The target was a bacterial DUF192 domain-containing protein, with this sequence: MVGTSGDYLVAFNRSRQREIAAKVLKAEDYQSRSQGLLGKGAMDPQEGLWIIPCPMIHTFFMKFAIDVLFLNRDLKVVRVMENLRPWRLSPWVFKAHSVLELAAGTVGGLTCVGDQIEIR

The starting design was an 88-residue minibinder: MSREERIRRLAELIEEEGRKAAEDLRRGLAGLEGDPAAMARVVSRVFARFNAEAIAVVYGHPELPLPDDDIERIATRVLRRLAEEFPL

Predicted structure:
């Protein structure tokens, strides 16, 4: 990640009153959005990557599976993909404004479509 | 204009962006055999550009209103075709 942010954000599910991930990085510029998780060997359970704007993701060239939350502009969950394996392509989700990529297993029935997310 | 005609016209516009993306992939991947990191960057860059252009097409044609699900199906189909053009 070629970002300048030194601070992690926390993703919190307000609908369920549960922390999702405490080591979330934001990818807003073209380079960081394009980089995504490329080059990473693994993802710890507390890690997340919040990509904005983003209507779809792919896992080409990745080495591990991820969980994915598609979020609208209000940070409500509009689509959930669990255990998205390497070499896969998500749908193009028009309702989504951003995506939160998480370690596989993080969603685990704890976050559902319609849930309100906070990322601060 | 009928819903089916709006779908056809929006699909043509997004398919044109898909063809541009396919050409970008062919050009960008040329000579990168054996360098998966460089290939990955090209693929991710092309897909990011396609996403931005597809959004611009949708918002730039308010005369072609469609439900979100129709837009999703059109763009997803174009993306899947695009993905088929590079070796896995």
């Amino acid at each position: 990640m070629v970002g300048t942010s030194g601070d992690y954000l926390v993703a919190f599910n307000r609908s369920r009153q549960r922390e999702i991930a405490a080591k979330v990085l934001k990818a807003e510029d073209y380079q960081s959005r394009s980089q995504g998780l490329l080059g990473k060997g693994a993802m710890d359970p507390q890690e997340g990557l919040w990509i904005i704007p983003c209507p779809m993701i792919h896992t080409f060239f990745m080495k591990f599976a991820i969980d994915v939350l598609f979020l609208n502009r209000d940070l409500k969950v509009v689509r959930v993909m669990e255990n998205l394996r390497p070499w896969r392509l998500s749908p193009w989700v028009f309702k989504a404004h951003s995506v939160l990529e998480l370690a596989a297993g993080t969603v685990g029935g704890l976050t559902c479509v319609g849930d309100q997310i906070e990322i601060r | 204009m009928s819903r089916e005609e709006r779908i056809r016209r929006l699909a043509e516009l997004i398919e044109e962006e898909g063809r541009k993306a396919a050409e970008d992939l062919r050009r960008g991947l040329a000579g990168l055999e054996g360098d998966p990191a460089a290939m990955a960057r090209v693929v991710s860059r092309v897909f990011a550009r396609f996403n931005a252009e597809a959004i611009a097409v949708v918002y730039g044609h308010p005369e072609l209103p469609l439900p979100d699900d129709d837009i999703e199906r059109i763009a997803t189909r174009v993306l899947r075709r695009l993905a088929e053009e590079f070796p896995l």

The site lay mostly in loops rich in aromatic residues, including the target's His58, Phe60, Phe61, Trp92 and Phe94, with Tyr30 and Ser34 contributed by a helical stretch. The binder met it with its second and third helices. Every structure and binding effect described here was predicted by computation rather than measured. Each design was made by mutating the best binder so far, called the working design.

## Design 1: Met39 to Gln

Met39, in the binder's second helix, rested against the target's Phe61. The Gln variant was predicted to engage the target about as strongly as the starting design did. Gln kept the contact, suggesting that it did not require methionine, and the starting design stayed in place.

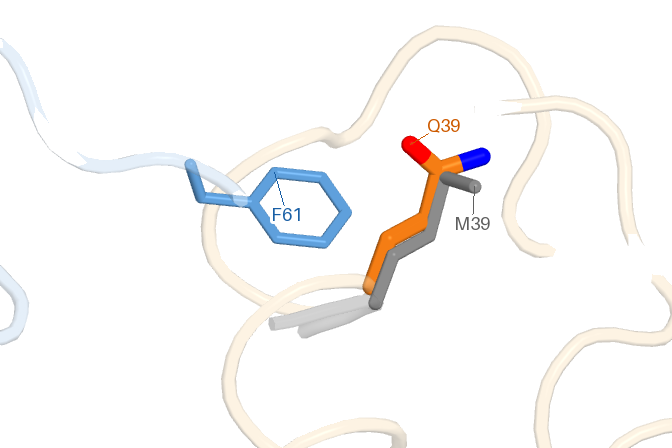
Met39 to Gln beside the target's Phe61, with the old side chain gray, the new one orange and the target blue. Each close-up shows one of several predicted models, with close polar atoms joined by dashes; the text counts only contacts that most of the models share.

## Design 2: Phe47 to Trp, Glu72 to Tyr

The binder's Phe47, in helix 2, touched the target's Met56, His58, Phe60 and Leu89. Glu72, in helix 3, lay against the target's Trp92 and formed a salt bridge with its Arg79. Together, the mutations were predicted to strongly disfavor complex formation and were dropped. No reliable bound structure emerged. Two larger side chains may have crowded the interface, but their effects could not be separated.

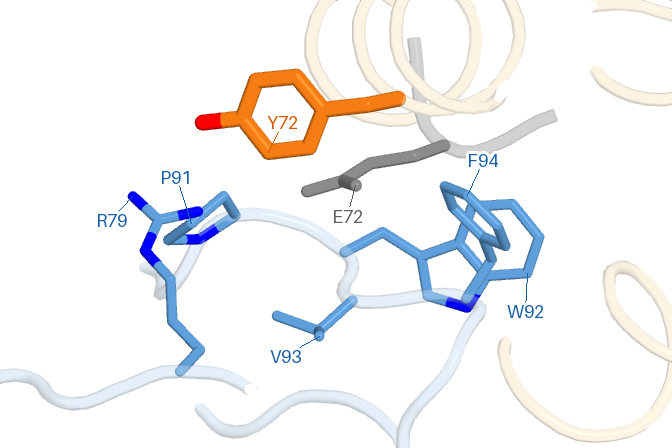
Glu72 to Tyr among the target's Arg79, Trp92 and Phe94.

## Design 3: Glu72 to Asp

This mutation shortened the binder's acid beside the target's Arg79 and Trp92 by one carbon. Predicted binding improved, and this became the working design. Asp72 gave up the salt bridge but touched the target's Trp92 and Val93 and hydrogen-bonded to its Phe94 backbone. The binder's Phe50 and Tyr59 also gained contacts with that loop. The shorter side chain probably placed its carboxylate better for the backbone.

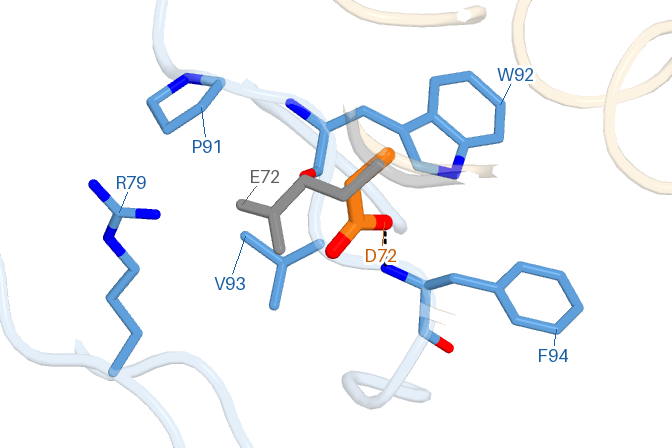
Glu72 to Asp with the target's Arg79 and Pro91 through Phe94.

## Design 4: Phe50 to Tyr, Ile55 to Phe

Both helix 2 residues touched the target's Trp92, and Ile55 also met its Pro55. In the prediction, the variant performed far worse than the working design. Tyr50 only grazed Trp92, while Phe55 additionally reached the target's Phe94, and the binder's Asn51 lost its packing against Trp92. The combined bulk may have spoiled the fit around that ring.

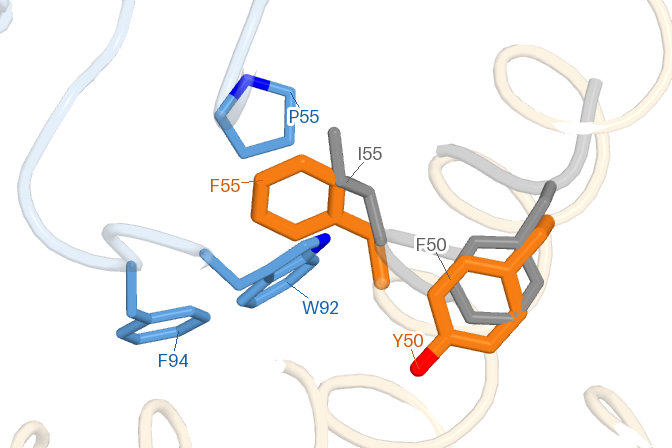
Ile55 to Phe and Phe50 to Tyr near the target's Pro55, Trp92 and Phe94.

## Design 5: Ala40 to Arg

Ala40, in helix 2, sat against the target's Leu38 and Phe61. Arg roughly tied with the working design on predicted binding and was not kept. It added contacts with the target's His58 and Met62 and a hydrogen bond to its Phe60 backbone. Packing lost elsewhere, or the cost of ordering a long side chain, may have cancelled these gains.

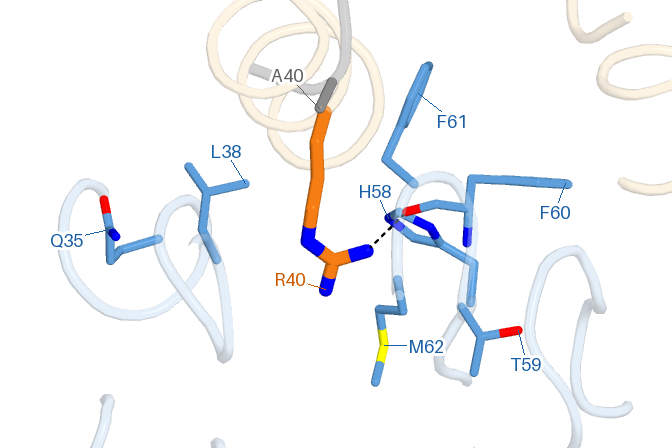
Ala40 to Arg among the target's Leu38, His58, Phe60, Phe61 and Met62.

## Design 6: Asn51 to Glu, Tyr59 to Phe

In helix 2, Asn51 touched the target's Pro55, Met56 and Trp92, and Tyr59 touched its Phe94. The mutations left the modelled binder less sticky toward the target and were dropped. Phe59 kept its contact, whereas Glu51 lost Met56, perhaps because a longer, charged side chain fitted poorly among those nonpolar neighbors.

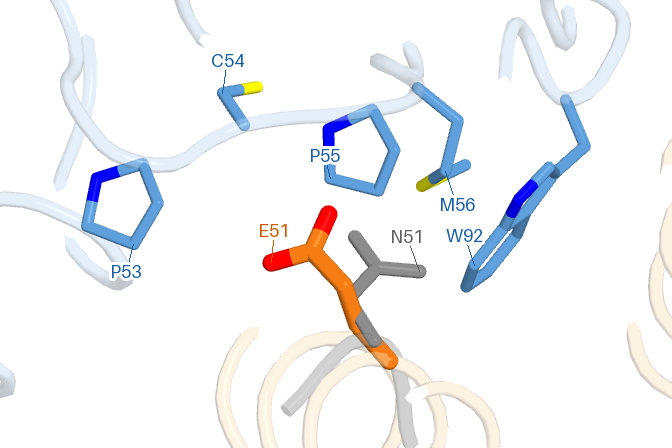
Asn51 to Glu near the target's Pro55, Met56 and Trp92.

## Design 7: Tyr59 to Phe

Here the only change was removal of the hydroxyl from the binder's ring beside the target's Phe94. The variant was predicted to engage the target about as strongly as the working design, so Tyr59 stayed. The ring contact survived, implying that the hydroxyl was dispensable and that Glu51 likely caused the previous loss.

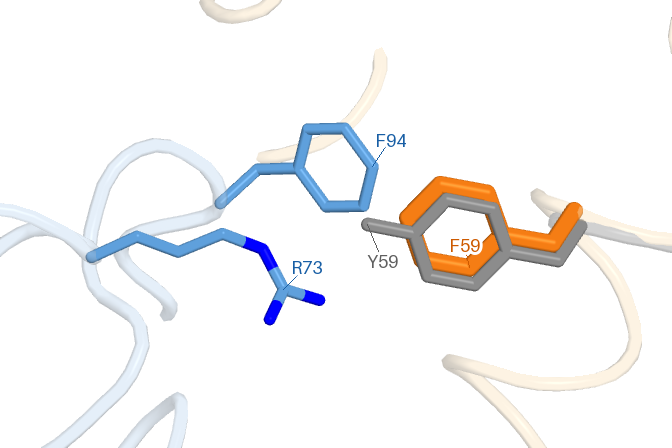
Tyr59 to Phe with the target's Arg73 and Phe94.

## Design 8: Arg49 to Ile, Leu79 to Glu

Arg49, in helix 2, just brushed the target's Tyr30, while Leu79, in helix 3, lay against its Met56 and Trp92. The pair was computed to strongly disfavor complex formation, and the binder could not be placed with confidence. Burying a carboxylate against nonpolar residues seemed the likelier cause, although neither mutation was tried alone.

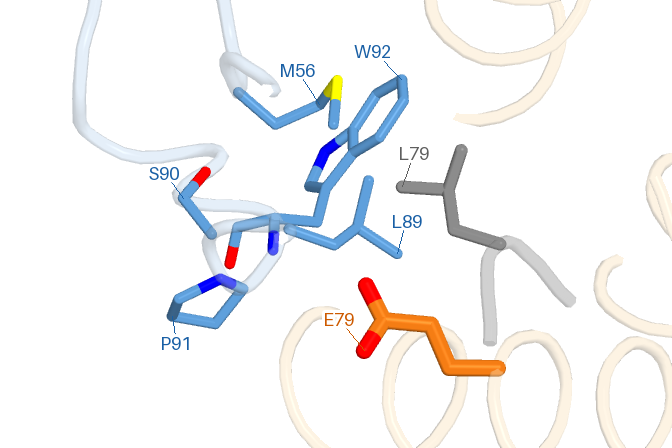
Leu79 to Glu, overlaid on the earlier design's pose, near the target's Met56, Leu89 and Trp92.

## Design 9: Asp72 to Tyr

The binder's Asp72 contacted the target's Trp92, Val93 and Phe94 backbone. With Tyr, predicted binding worsened sharply. The ring touched Trp92 and Phe94, but the backbone hydrogen bond disappeared. Aromatic packing apparently could not replace a short, well-placed acceptor, so Asp72 remained.

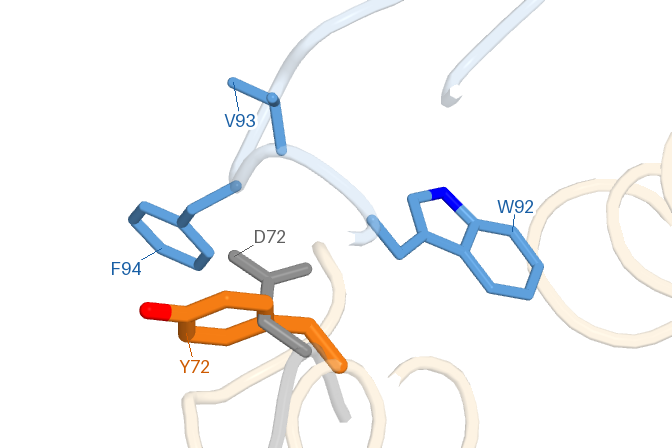
Asp72 to Tyr beside the target's Trp92, Val93 and Phe94.

## Design 10: Leu79 to Lys

This put a positive charge where the binder's leucine met the target's Met56 and Trp92. The variant was predicted to perform far worse than the working design. The binder shifted, and Lys79 left Trp92, reaching the target's Ser90 and hydrogen-bonding to its Leu89 backbone. Taken with design 8, this suggested that the position needed a nonpolar side chain.

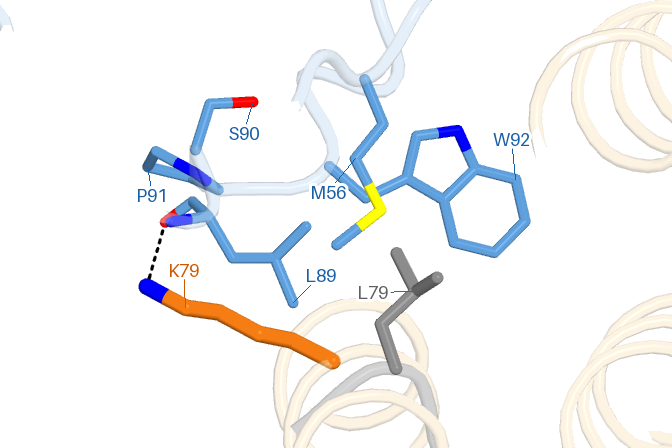
Leu79 to Lys with the target's Met56 and Leu89 through Trp92.

## Design 11: Ser44 to Thr, Val58 to Glu

In helix 2, Ser44 hydrogen-bonded to the target's His58, and Val58 rested on its Phe94. Against the working design, the pair lost heavily on predicted binding. Without a dependable bound model, the cause remained open: threonine's extra methyl might have crowded its neighbors, or glutamate might have suited the aromatic surface poorly.

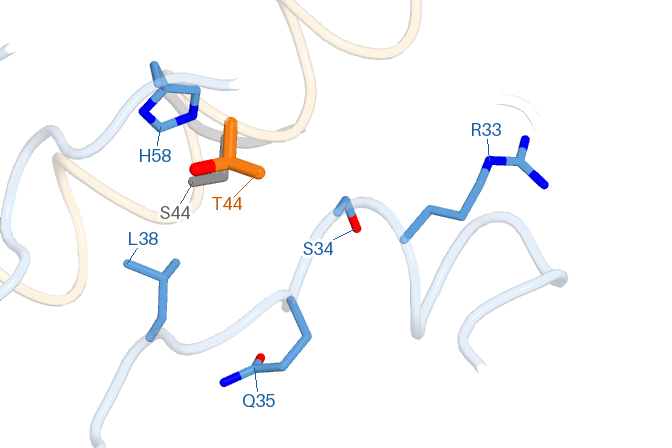
Ser44 to Thr, overlaid on the earlier design's pose, near the target's Ser34, Leu38 and His58.

## Design 12: Ser44 to Asp, Pro87 to Leu

The binder's Ser44 bonded to the target's His58, whereas Pro87, at the end of helix 3, made no consistent contact. The mutations made the modelled binder stickier, and both joined Asp72 in the working design. Asp44 kept the His58 bond, touched the target's Tyr30, and hydrogen-bonded to the side chain and backbone of its Ser34. Leu87 settled against the target's Phe60 and Phe61. The polar network, the new hydrophobic packing or both could have supplied the gain.

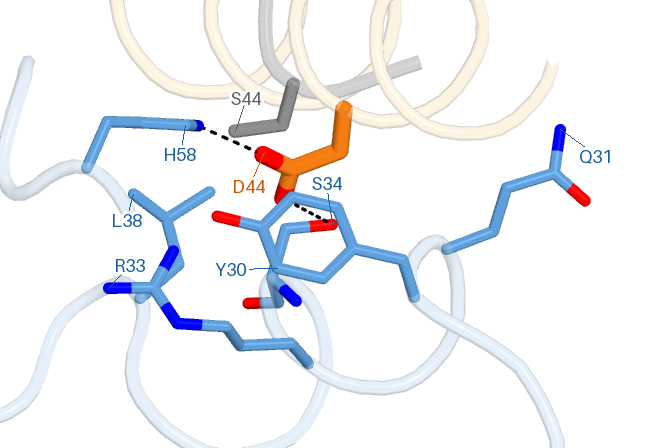
Ser44 to Asp among the target's Tyr30, Ser34 and His58.

## Design 13: Ala37 to Gly

Ala37, in helix 2, scarcely reached the target's Leu38. The Gly variant was expected to engage the target about as strongly as the working design and was not kept. The contact stayed marginal, so the methyl group probably contributed little.

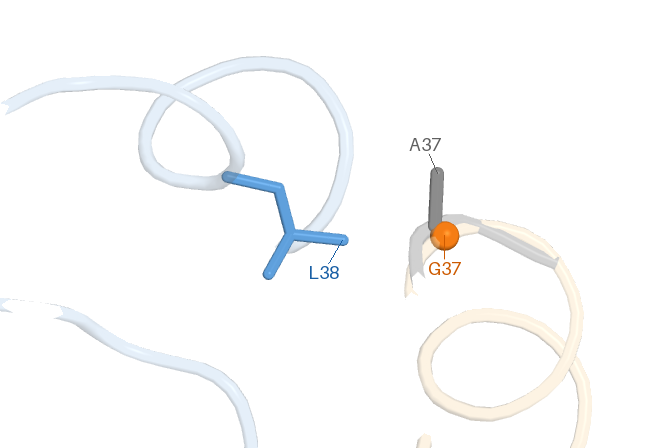
Ala37 to Gly beside the target's Leu38.

## Design 14: Asn51 to Asp, Ile71 to Val

The binder's Asn51 touched the target's Pro55 and Met56 and hydrogen-bonded to its Trp92. Ile71, in helix 3, lay against the target's Trp92 and Phe94. The pair was predicted to leave complex formation essentially unaffected and was not adopted. All these contacts persisted. Since Asp was tolerated here, the earlier trouble with Glu51 may have been length more than charge.

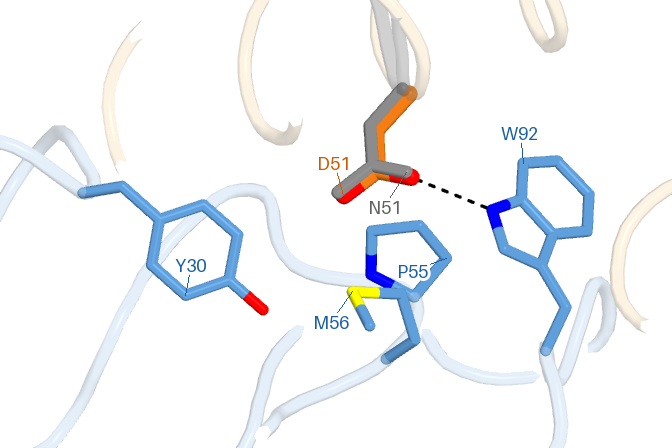
Asn51 to Asp with the target's Tyr30, Pro55, Met56 and Trp92.

## Design 15: Ala37 to Tyr, Phe47 to Asp

The binder's Ala37 grazed the target's Leu38, and Phe47 by now touched only the target's His58. Predicted binding held, leaving the working design unchanged. Tyr37 rested against Leu38, and Asp47 met the target's Tyr30. Phe47 may have become dispensable as its contacts dwindled, or Tyr37 may have offset its loss.

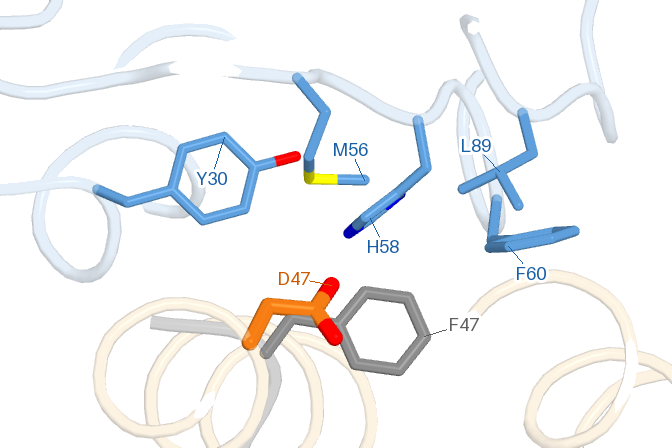
Phe47 to Asp among the target's Tyr30, Met56, His58, Phe60 and Leu89.

## Design 16: Met39 to Gln, Arg80 to Lys

The binder's Met39 touched the target's Phe61, while Arg80, in helix 3, skimmed the target's Leu89. The pair roughly tied with the working design on computed binding and was not kept. Both contacts were unchanged, as might be expected of tolerant, peripheral positions.

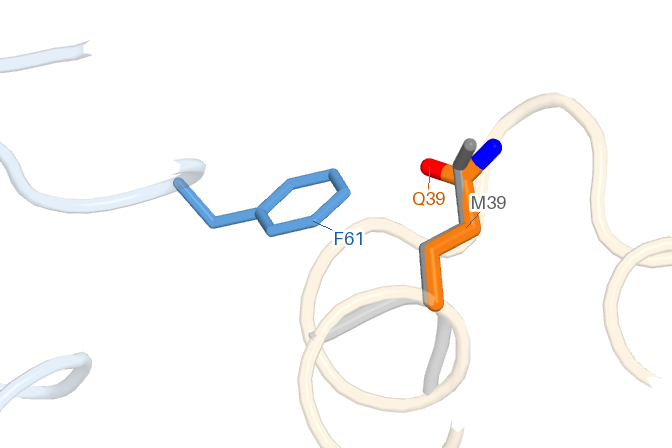
Met39 to Gln next to the target's Phe61.

## What this target wants

The best design was design 12, carrying Ser44 to Asp, Glu72 to Asp and Pro87 to Leu. It was predicted to bind far better than the start, with a confidently modelled interface.

Its sequence was: MSREERIRRLAELIEEEGRKAAEDLRRGLAGLEGDPAAMARVVDRVFARFNAEAIAVVYGHPELPLPDDDIDRIATRVLRRLAEEFLL

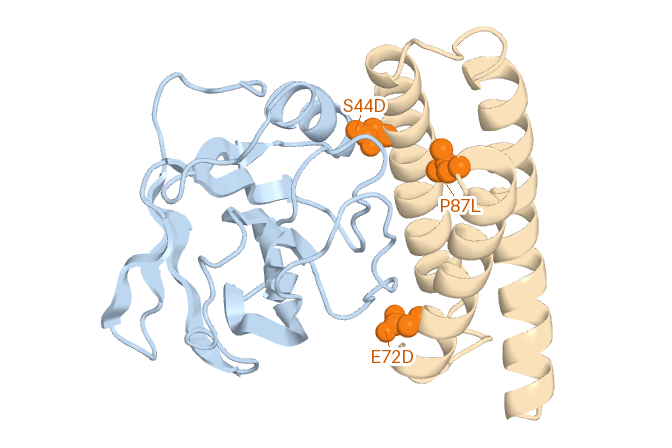
The final complex, with the target pale blue, the binder pale orange and the side chains that differ from the start as orange spheres.

The predictions favored compact hydrophobic packing supported by short hydrogen-bonding side chains. The binder's Ile55, Val58, Ile71 and Leu79 covered the target's Trp92, Phe94 and Met56, while Asp72 secured the adjacent loop backbone and binder position 51 accepted Asn or Asp. Elsewhere, the binder's Asp44 linked the target's Ser34 and His58, and Leu87 covered the target's Phe60 and Phe61, though these two were only tested together.

The predictions disfavored tyrosine at binder position 72, charge at 79 and probably glutamate at 51. They also went against enlarging 50 and 55 together, and against pairing Thr44 with Glu58. Binder positions 37, 39, 40, 59 and 80 tolerated substitution, but even added contacts there brought no predicted gain.